# Fitting a minibinder to a RES domain protein

The target is a RES domain-containing protein from Pseudomonadota. Its binding site spans several strands, a helical face and nearby loops, and the binder is a 67-residue miniprotein. All structures and outcomes here come from computation, and none has been checked in the laboratory.

Target sequence: MIVLPALKTQAYRVHVPKWAFSPTSGAGAKEHGGRLNRPGVAALYLSLDDQTALAEYKQLSALMPPGLIVSYTINVTQLVDFRNGYSMQWDSLWQELYCDWRKLWFDERIEPPCWLLGDMALAQGAKGVLFPSLANPSGMNLVLYTDNLAESDLLEAYDPRGDLPHDARSWQ

Starting binder: MKKKERVIVLMHNPETGQSTQFYDEEVESEEELEELLEKYQELVSDEYVAKFIDENFKLIRKVRKKR

Here is the predicted structure of the unmutated complex.
Amino acid sequence: MIVLPALKTQAYRVHVPKWAFSPTSGAGAKEHGGRLNRPGVAALYLSLDDQTALAEYKQLSALMPPGLIVSYTINVTQLVDFRNGYSMQWDSLWQELYCDWRKLWFDERIEPPCWLLGDMALAQGAKGVLFPSLANPSGMNLVLYTDNLAESDLLEAYDPRGDLPHDARSWQ
Amino acid sequence: MKKKERVIVLMHNPETGQSTQFYDEEVESEEELEELLEKYQELVSDEYVAKFIDENFKLIRKVRKKR
């Protein structure tokens, strides 16, 4: 498993305006699971560029209303570095990263094998995983296990004027 | 029936790297695209560029505030 000791970068996530009130929360993925987290594990899924964040959002929603993209300042340590994809130096289970986890879990009630990759990352003490986007092949994604961030880590949504909503009603 | 192409218009600050808002637009011709570019040249704030992104999520145009 390749580990990146530190990452300082900008990251992005699309939020529908109605629900952009908690932009650093991993609660949605904690409740439902994600590609690299089983339910019960808080995780925030980000993209390293805004075009990739748009592509990822399109994959999850047939509807593309006017919306918000949230920019984040990231300064975190200890990430699993899968940016160059699978090679023989990885456990072979990493070939399962891009399984159709939503179909397996929500439609077929089968635990997706990619959740074991998240378990491996967490067992190594990683705070997240960097991995290529399927939705935008030139793009990179970052999942952060938000409950594992240390006080020295930075995950901050860019909102210098306090313009992001504080709850769902702010978007009325 | 003319083919409609979807265009995403994204507000981006090149100095800070921040992006804030996007819109989903449709164009049926290059002429309509040019009209849309002019629309956003008037709408975009001074600190932002409007990035025009195609259905494959590739950047096709950028416009900034018209003086």

Each mutant is compared with the reference, the best design so far, which begins as the starting binder. Changes are always to the binder.

## The second strand and its neighbors

What does I53M do in the binder's third strand? Predicted affinity decreases. I53 rests against target Q51, whereas the methionine mutant has no reliable pose. A longer, more flexible side chain may fit this spot less well.

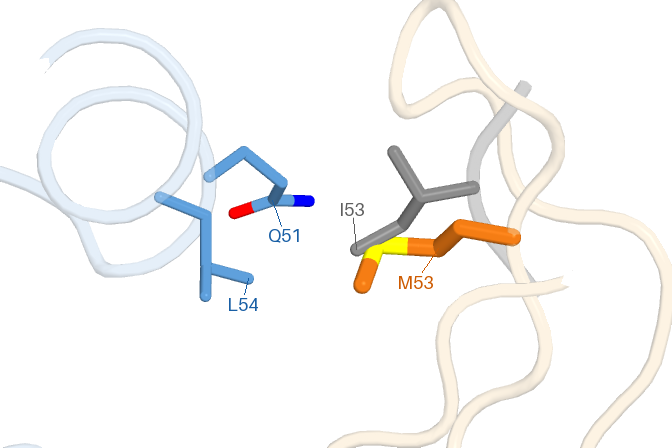
I53M beside target Q51 and L54, with the old side chain gray, the new one orange and target residues blue, as in all the close-ups. Dashes in these pictures mark polar contacts in a single prediction; some don't hold up in repeat predictions, and the text doesn't count them.

How do Q18Y and Q21G fare in the second strand? The calculation favors the pair, which becomes the reference. Y18 gives up glutamine's hydrogen bonds to target Q10 and S71, but keeps the packing on S71 and Y158 and adds P160. Position 21 only grazes the target before and after. The pose shifts, and binder T20 loses its backbone hydrogen bond to target I69. An aromatic ring plausibly suits the tyrosine and proline surface, though neither change is tried alone.

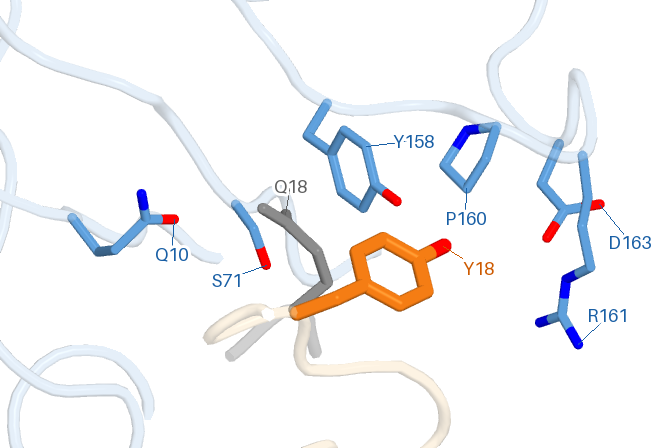
Q18Y near target Q10, S71, Y158 and P160.

What if I8V, F22M, I53L and F57L come together? Computed binding goes down sharply, and the binder cannot be placed with confidence. In the reference, I8 only brushes the target, F22 lies against target V14, L54 and G67, I53 against Q51, and F57 against L54, A55 and K58. Reshaping so much nonpolar surface may spoil the fit, but no single change can be blamed.

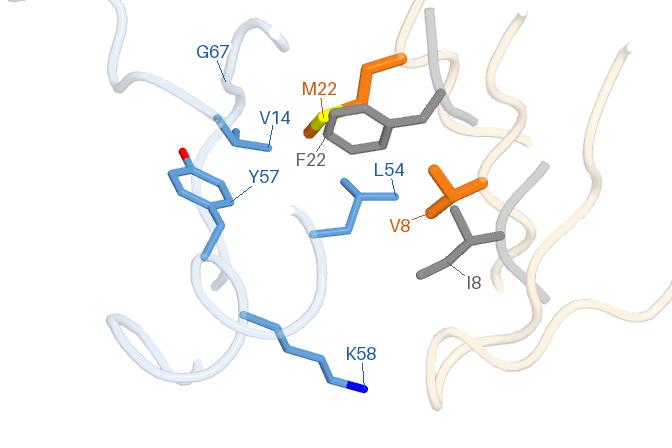
F22M and I8V near target V14, L54, K58 and G67.

What about G17K, S19T, F22L and L59V? Predicted affinity increases, and all four are carried forward. K17 keeps the backbone hydrogen bond to target Y12 and adds packing on Q10. T19 preserves serine's hydrogen bond to target D50 and also reaches I69, probably through its extra methyl group. L22 keeps target V14 and trades L54 and G67 for P66, while V59, like the leucine, hardly meets target Q51. Elsewhere, binder I53 gains target L54 and binder K51 stops packing on target Q51. The credit belongs to the group.

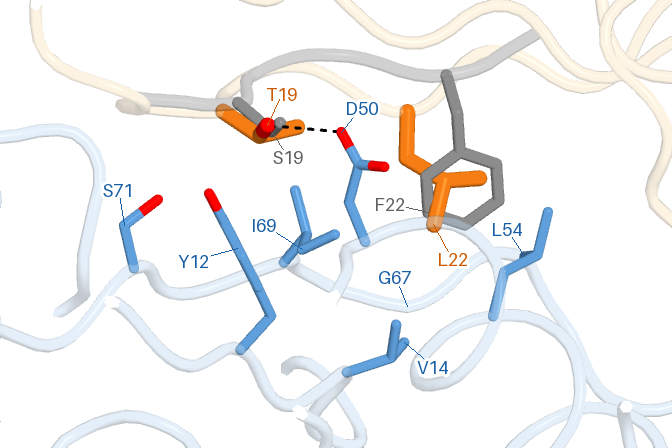
S19T and F22L near target Y12, V14, D50 and I69.

How do L10M, in the first strand, and L22E affect the design? The calculation strongly disfavors them. M10 sits against target D50 much as leucine does. E22 forms a salt bridge with target K58 and a hydrogen bond to the G67 backbone, but loses the packing on V14 and P66. The new polar contacts may not repay the cost of putting a charge beside a nonpolar patch, although M10 could also contribute.

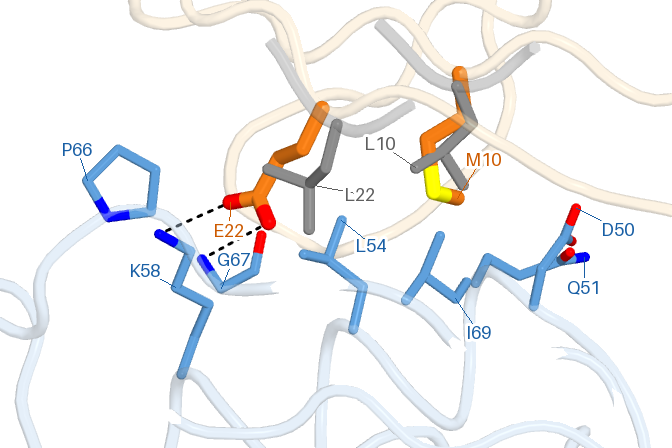
L22E and L10M near target D50, K58, P66 and G67.

What follows from K17P, Y18S, T20I and L22V, all in the second strand? Predicted affinity decreases greatly, with no dependable pose. Proline restricts the backbone where K17 bonds to target Y12, and serine removes the ring lying on target Y158 and P160. Isoleucine cannot make T20's hydrogen bond to target D163, and valine shortens the reach toward V14. Any of these could matter.

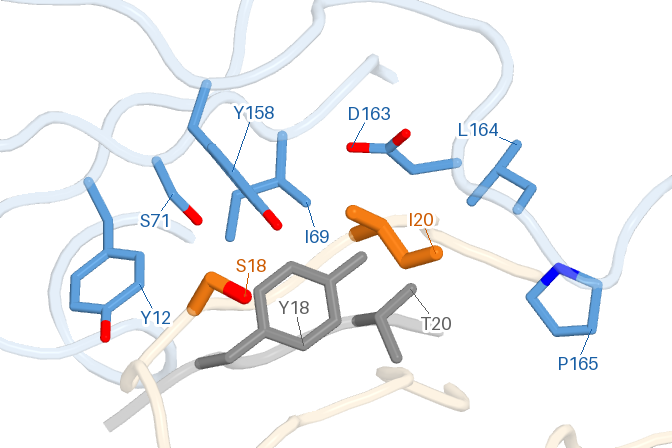
Y18S and T20I near target S71, Y158 and D163.

## Around target D50 and L54

What happens with K51I in the third strand? Computed binding goes down steeply, and the pose becomes uncertain. Binder K51 forms a salt bridge with target D50 and a hydrogen bond with target Q51. Isoleucine's side chain can make neither, which likely accounts for part of the loss.

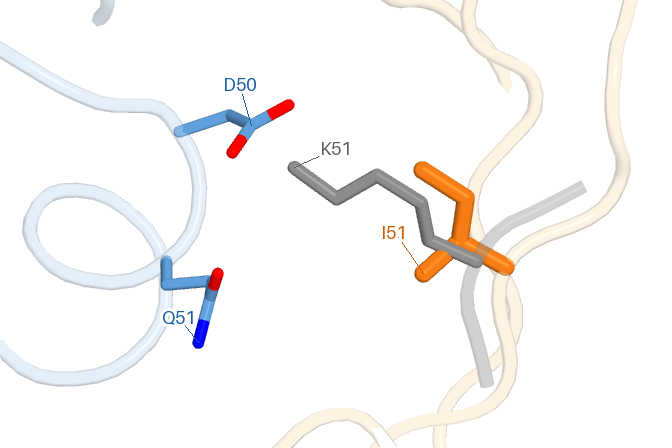
K51I beside target D50 and Q51.

Where does T19N leave the design? It is heavily disfavored by the calculation, which finds no convincing pose. T19 nestles among target Y12, D50 and I69, hydrogen bonding to D50 and, through its backbone, to S71. Serine and threonine both offer D50 a hydroxyl close to the backbone. Asparagine is also polar, but its larger amide probably has the wrong geometry.

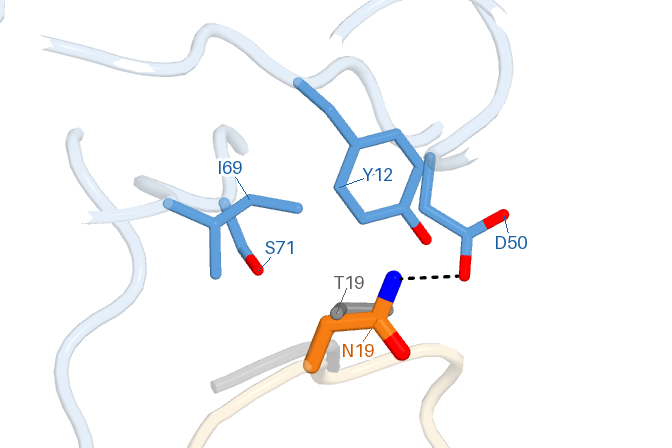
T19N among target Y12, D50, I69 and S71.

What is the effect of L10F with Y18F? Predicted affinity decreases. F10 adds target L54 and I69 to leucine's contact with D50, and F18 keeps tyrosine's packing on target S71, Y158 and P160. These contacts do not explain the decline. Crowding at binder position 10 and the missing hydroxyl at 18 are both possibilities.

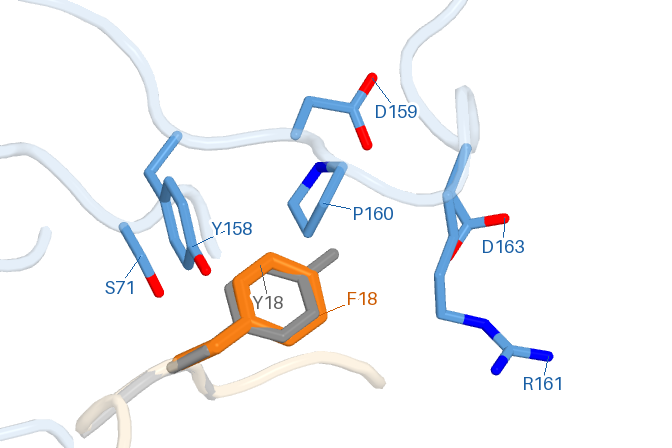
Y18F near target S71, Y158, P160 and D163.

What does I8V do by itself in the first strand? Computed binding goes up, and this mutant becomes the reference. Both side chains lie against target L54, so the contacts offer no clear reason; the smaller valine may simply fit more easily. This suggests that the earlier loss with I8V, F22M, I53L and F57L arose from the other changes or from the combination.

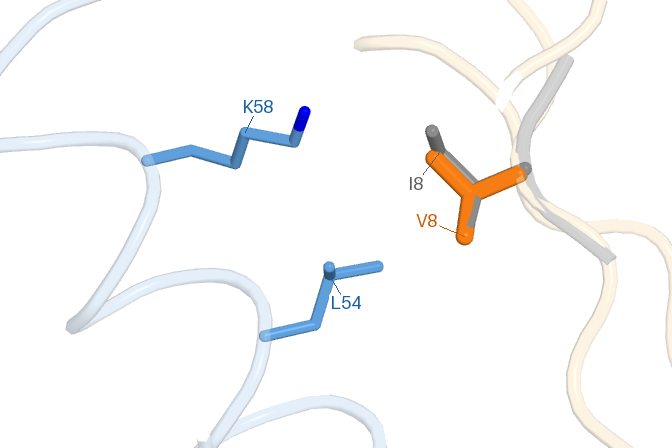
I8V near target L54 and K58.

How does R6Q, in the same strand, compare? The calculation favors it, and it is kept. R6 only skims target A62, and Q6 has no lasting target contact. In the starting design, the arginine lies near the like charge of target K58, so removing it may ease repulsion, though the immediate contacts do not show this.

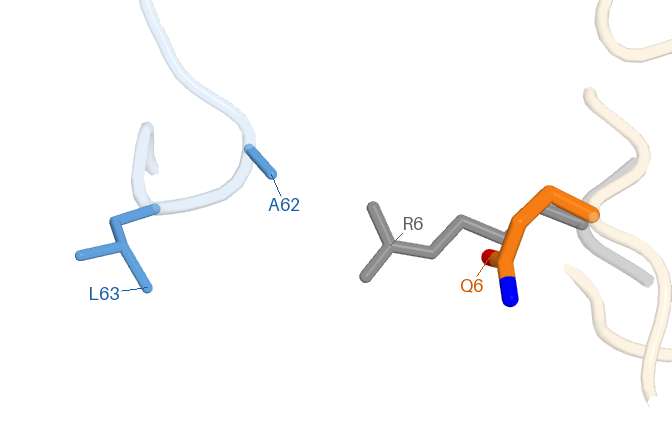
R6Q near target A62 and L63.

What comes of K51T? Predicted affinity decreases. The salt bridge to target D50 disappears, and threonine makes no persistent contact in its place. A short, neutral side chain apparently cannot stand in for lysine, even when it is polar.

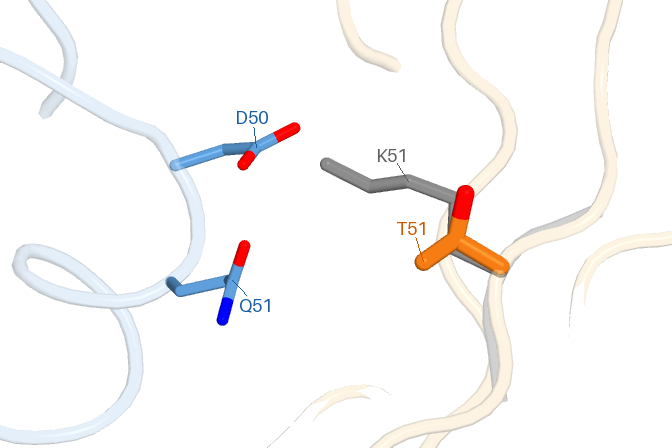
K51T beside target D50 and Q51.

And K51E? Computed binding goes down. Glutamate replaces the salt bridge with a like charge near target D50, and binder F57 loses its backbone hydrogen bond to target Q51. Isoleucine, threonine and glutamate all lack lysine's positive charge, which points to a shared cause, although it does not explain why isoleucine costs the most.

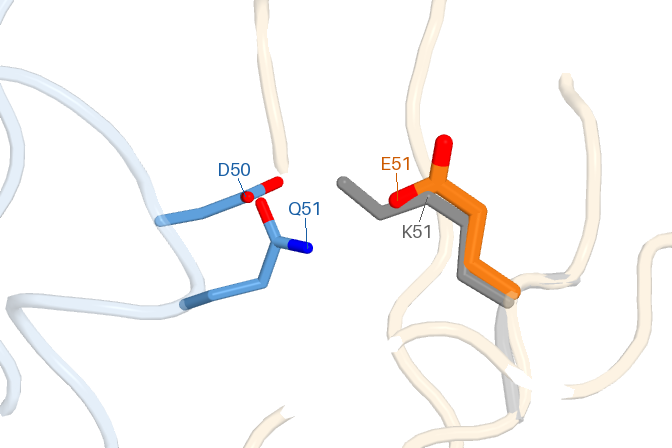
K51E beside target D50 and Q51.

## The third strand, its loop and the wider interface

How does the combination of L10R, K17Q, K51T and F57Y fare? The calculation disfavors it by a wide margin and leaves its placement in doubt. K51T is already disfavored alone. In addition, arginine puts a long, charged side chain where L10 meets target D50, glutamine alters the residue lying on target Q10, and tyrosine adds a hydroxyl to the ring against target L54, A55 and K58. Their separate effects are unknown.

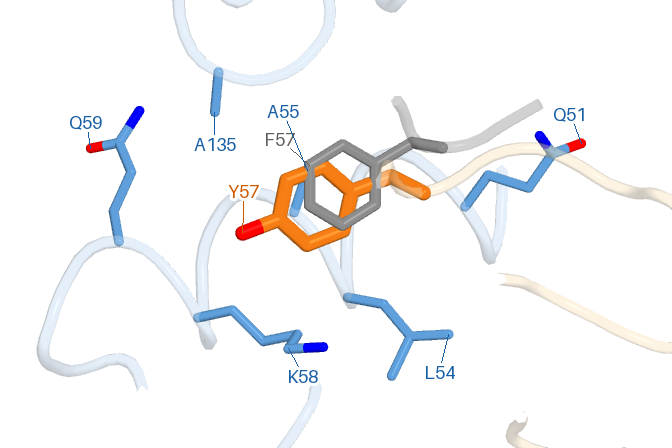
F57Y near target Q51, L54, A55 and K58.

What does I53P do? Predicted affinity decreases sharply, and no trustworthy pose emerges. I53 now covers target Q51 and L54. Proline has less reach and lacks the backbone NH used in strand pairing, so it may disturb both the contact and the binder's own sheet. Together with I53M, this suggests that shape matters here as well as nonpolar character.

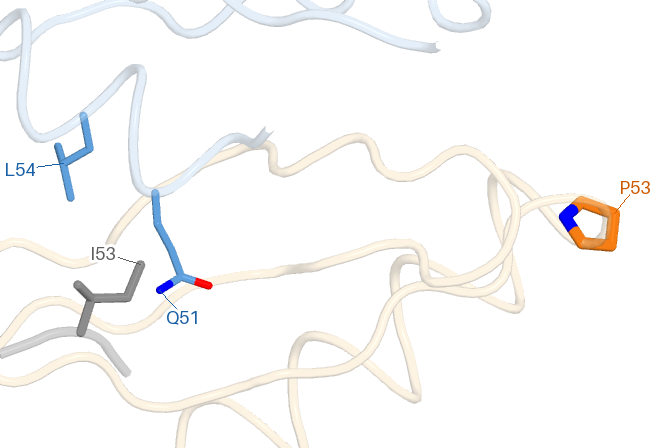
I53P overlaid on the earlier design's pose, beside target Q51 and L54.

What is the result of F57I in the loop after that strand? Computed binding goes down a long way, without a well-defined pose. F57 spreads across target L54, A55 and K58 while its backbone hydrogen bonds to target Q51. Isoleucine is smaller and branches next to the backbone, so it may neither cover that surface nor hold the same loop shape.

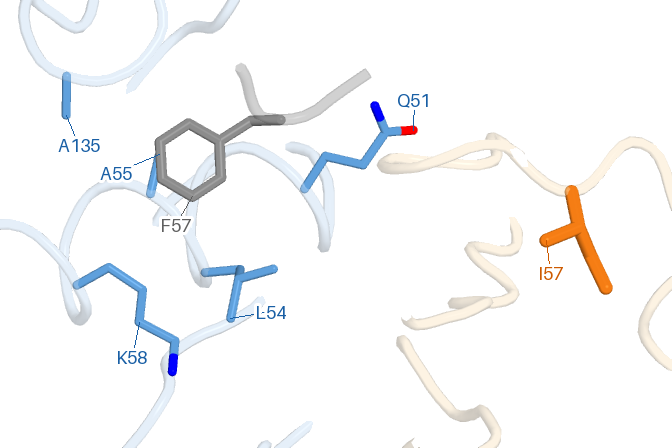
F57I overlaid on the earlier design's pose, near target Q51, L54, A55 and K58.

How about F57Q? This change is disfavored by the calculation. Glutamine retains the backbone hydrogen bond to target Q51 and the contact with A55, but loses L54 and K58. The broad ring seems to matter. Since glutamine costs less than isoleucine, being nonpolar does not appear to be enough.

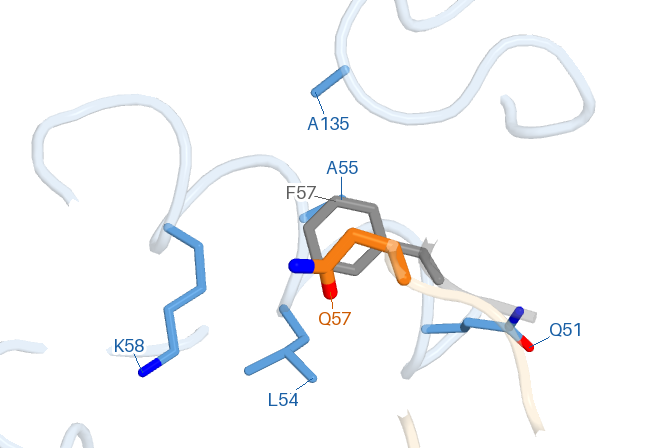
F57Q near target Q51, L54, A55 and K58.

What happens when V8L, Y18K, Y48F and F57L are combined? Predicted affinity decreases greatly, and the pose shifts. L8 still meets target L54. K18 hydrogen bonds to target Q10 and T73 and keeps Y158, but loses tyrosine's packing on S71 and P160 and the hydrogen bond it makes to D163 in the reference. F48 loses a marginal contact with target R161, and L57 gives up target K58 and the backbone bond to Q51.

Elsewhere, binder Q6 and T20 gain contacts with target K58 and Y158, respectively, while binder D24 loses its salt bridge to K58 and I53 leaves target Q51. Removing the rings at 18 and 57 is a plausible cause, but the changes cannot be separated.

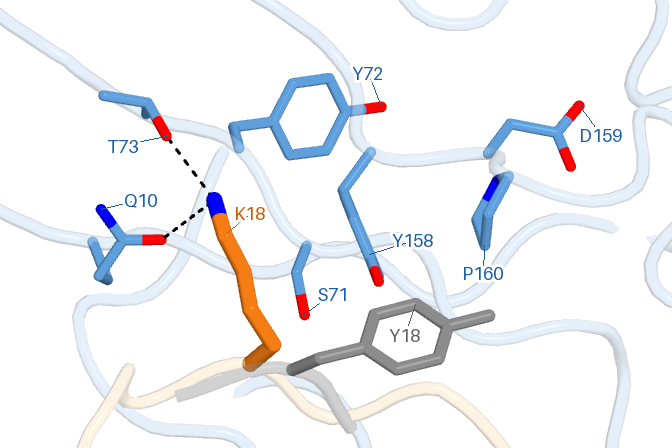
Y18K near target Q10, S71, T73, Y158 and P160.

## What the target wants

The best design carries R6Q, I8V, G17K, Q18Y, S19T, Q21G, F22L and L59V. Its predicted affinity is far higher than that of the starting binder, and its interface is modelled with confidence.

Final binder: MKKKEQVVVLMHNPETKYTTGLYDEEVESEEELEELLEKYQELVSDEYVAKFIDENFKVIRKVRKKR

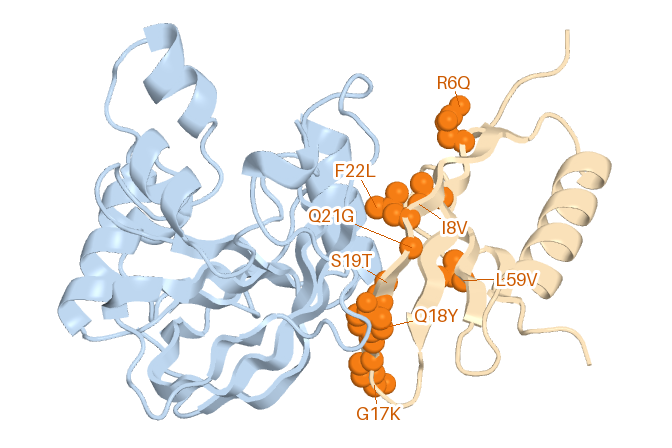
The whole final complex, with the target pale blue, the binder pale orange and side chains that differ from the start as orange spheres.

Around target D50, the predictions favor a small hydroxyl-bearing residue at binder position 19 and lysine at 51. On the neighboring helical surface, they favor phenylalanine at 57 across target L54, A55 and K58, isoleucine at 53 against Q51 and L54, and valine at 8 against L54. At binder position 6, neutral glutamine is preferred to arginine.

The evidence is less direct for binder Y18 on target Y158 and P160, K17 on Q10, L22 on V14 and L10 on D50, because these positions change only in groups. The final model also keeps backbone hydrogen bonds from binder 17 and 19 to target Y12 and S71, and a salt bridge from binder D24 to target K58.

The predictions argue against asparagine at binder position 19, losing the positive charge at 51, methionine or proline at 53, and giving up the ring at 57. More tentatively, they disfavor a negative charge at 22 and a nonaromatic residue in place of Y18.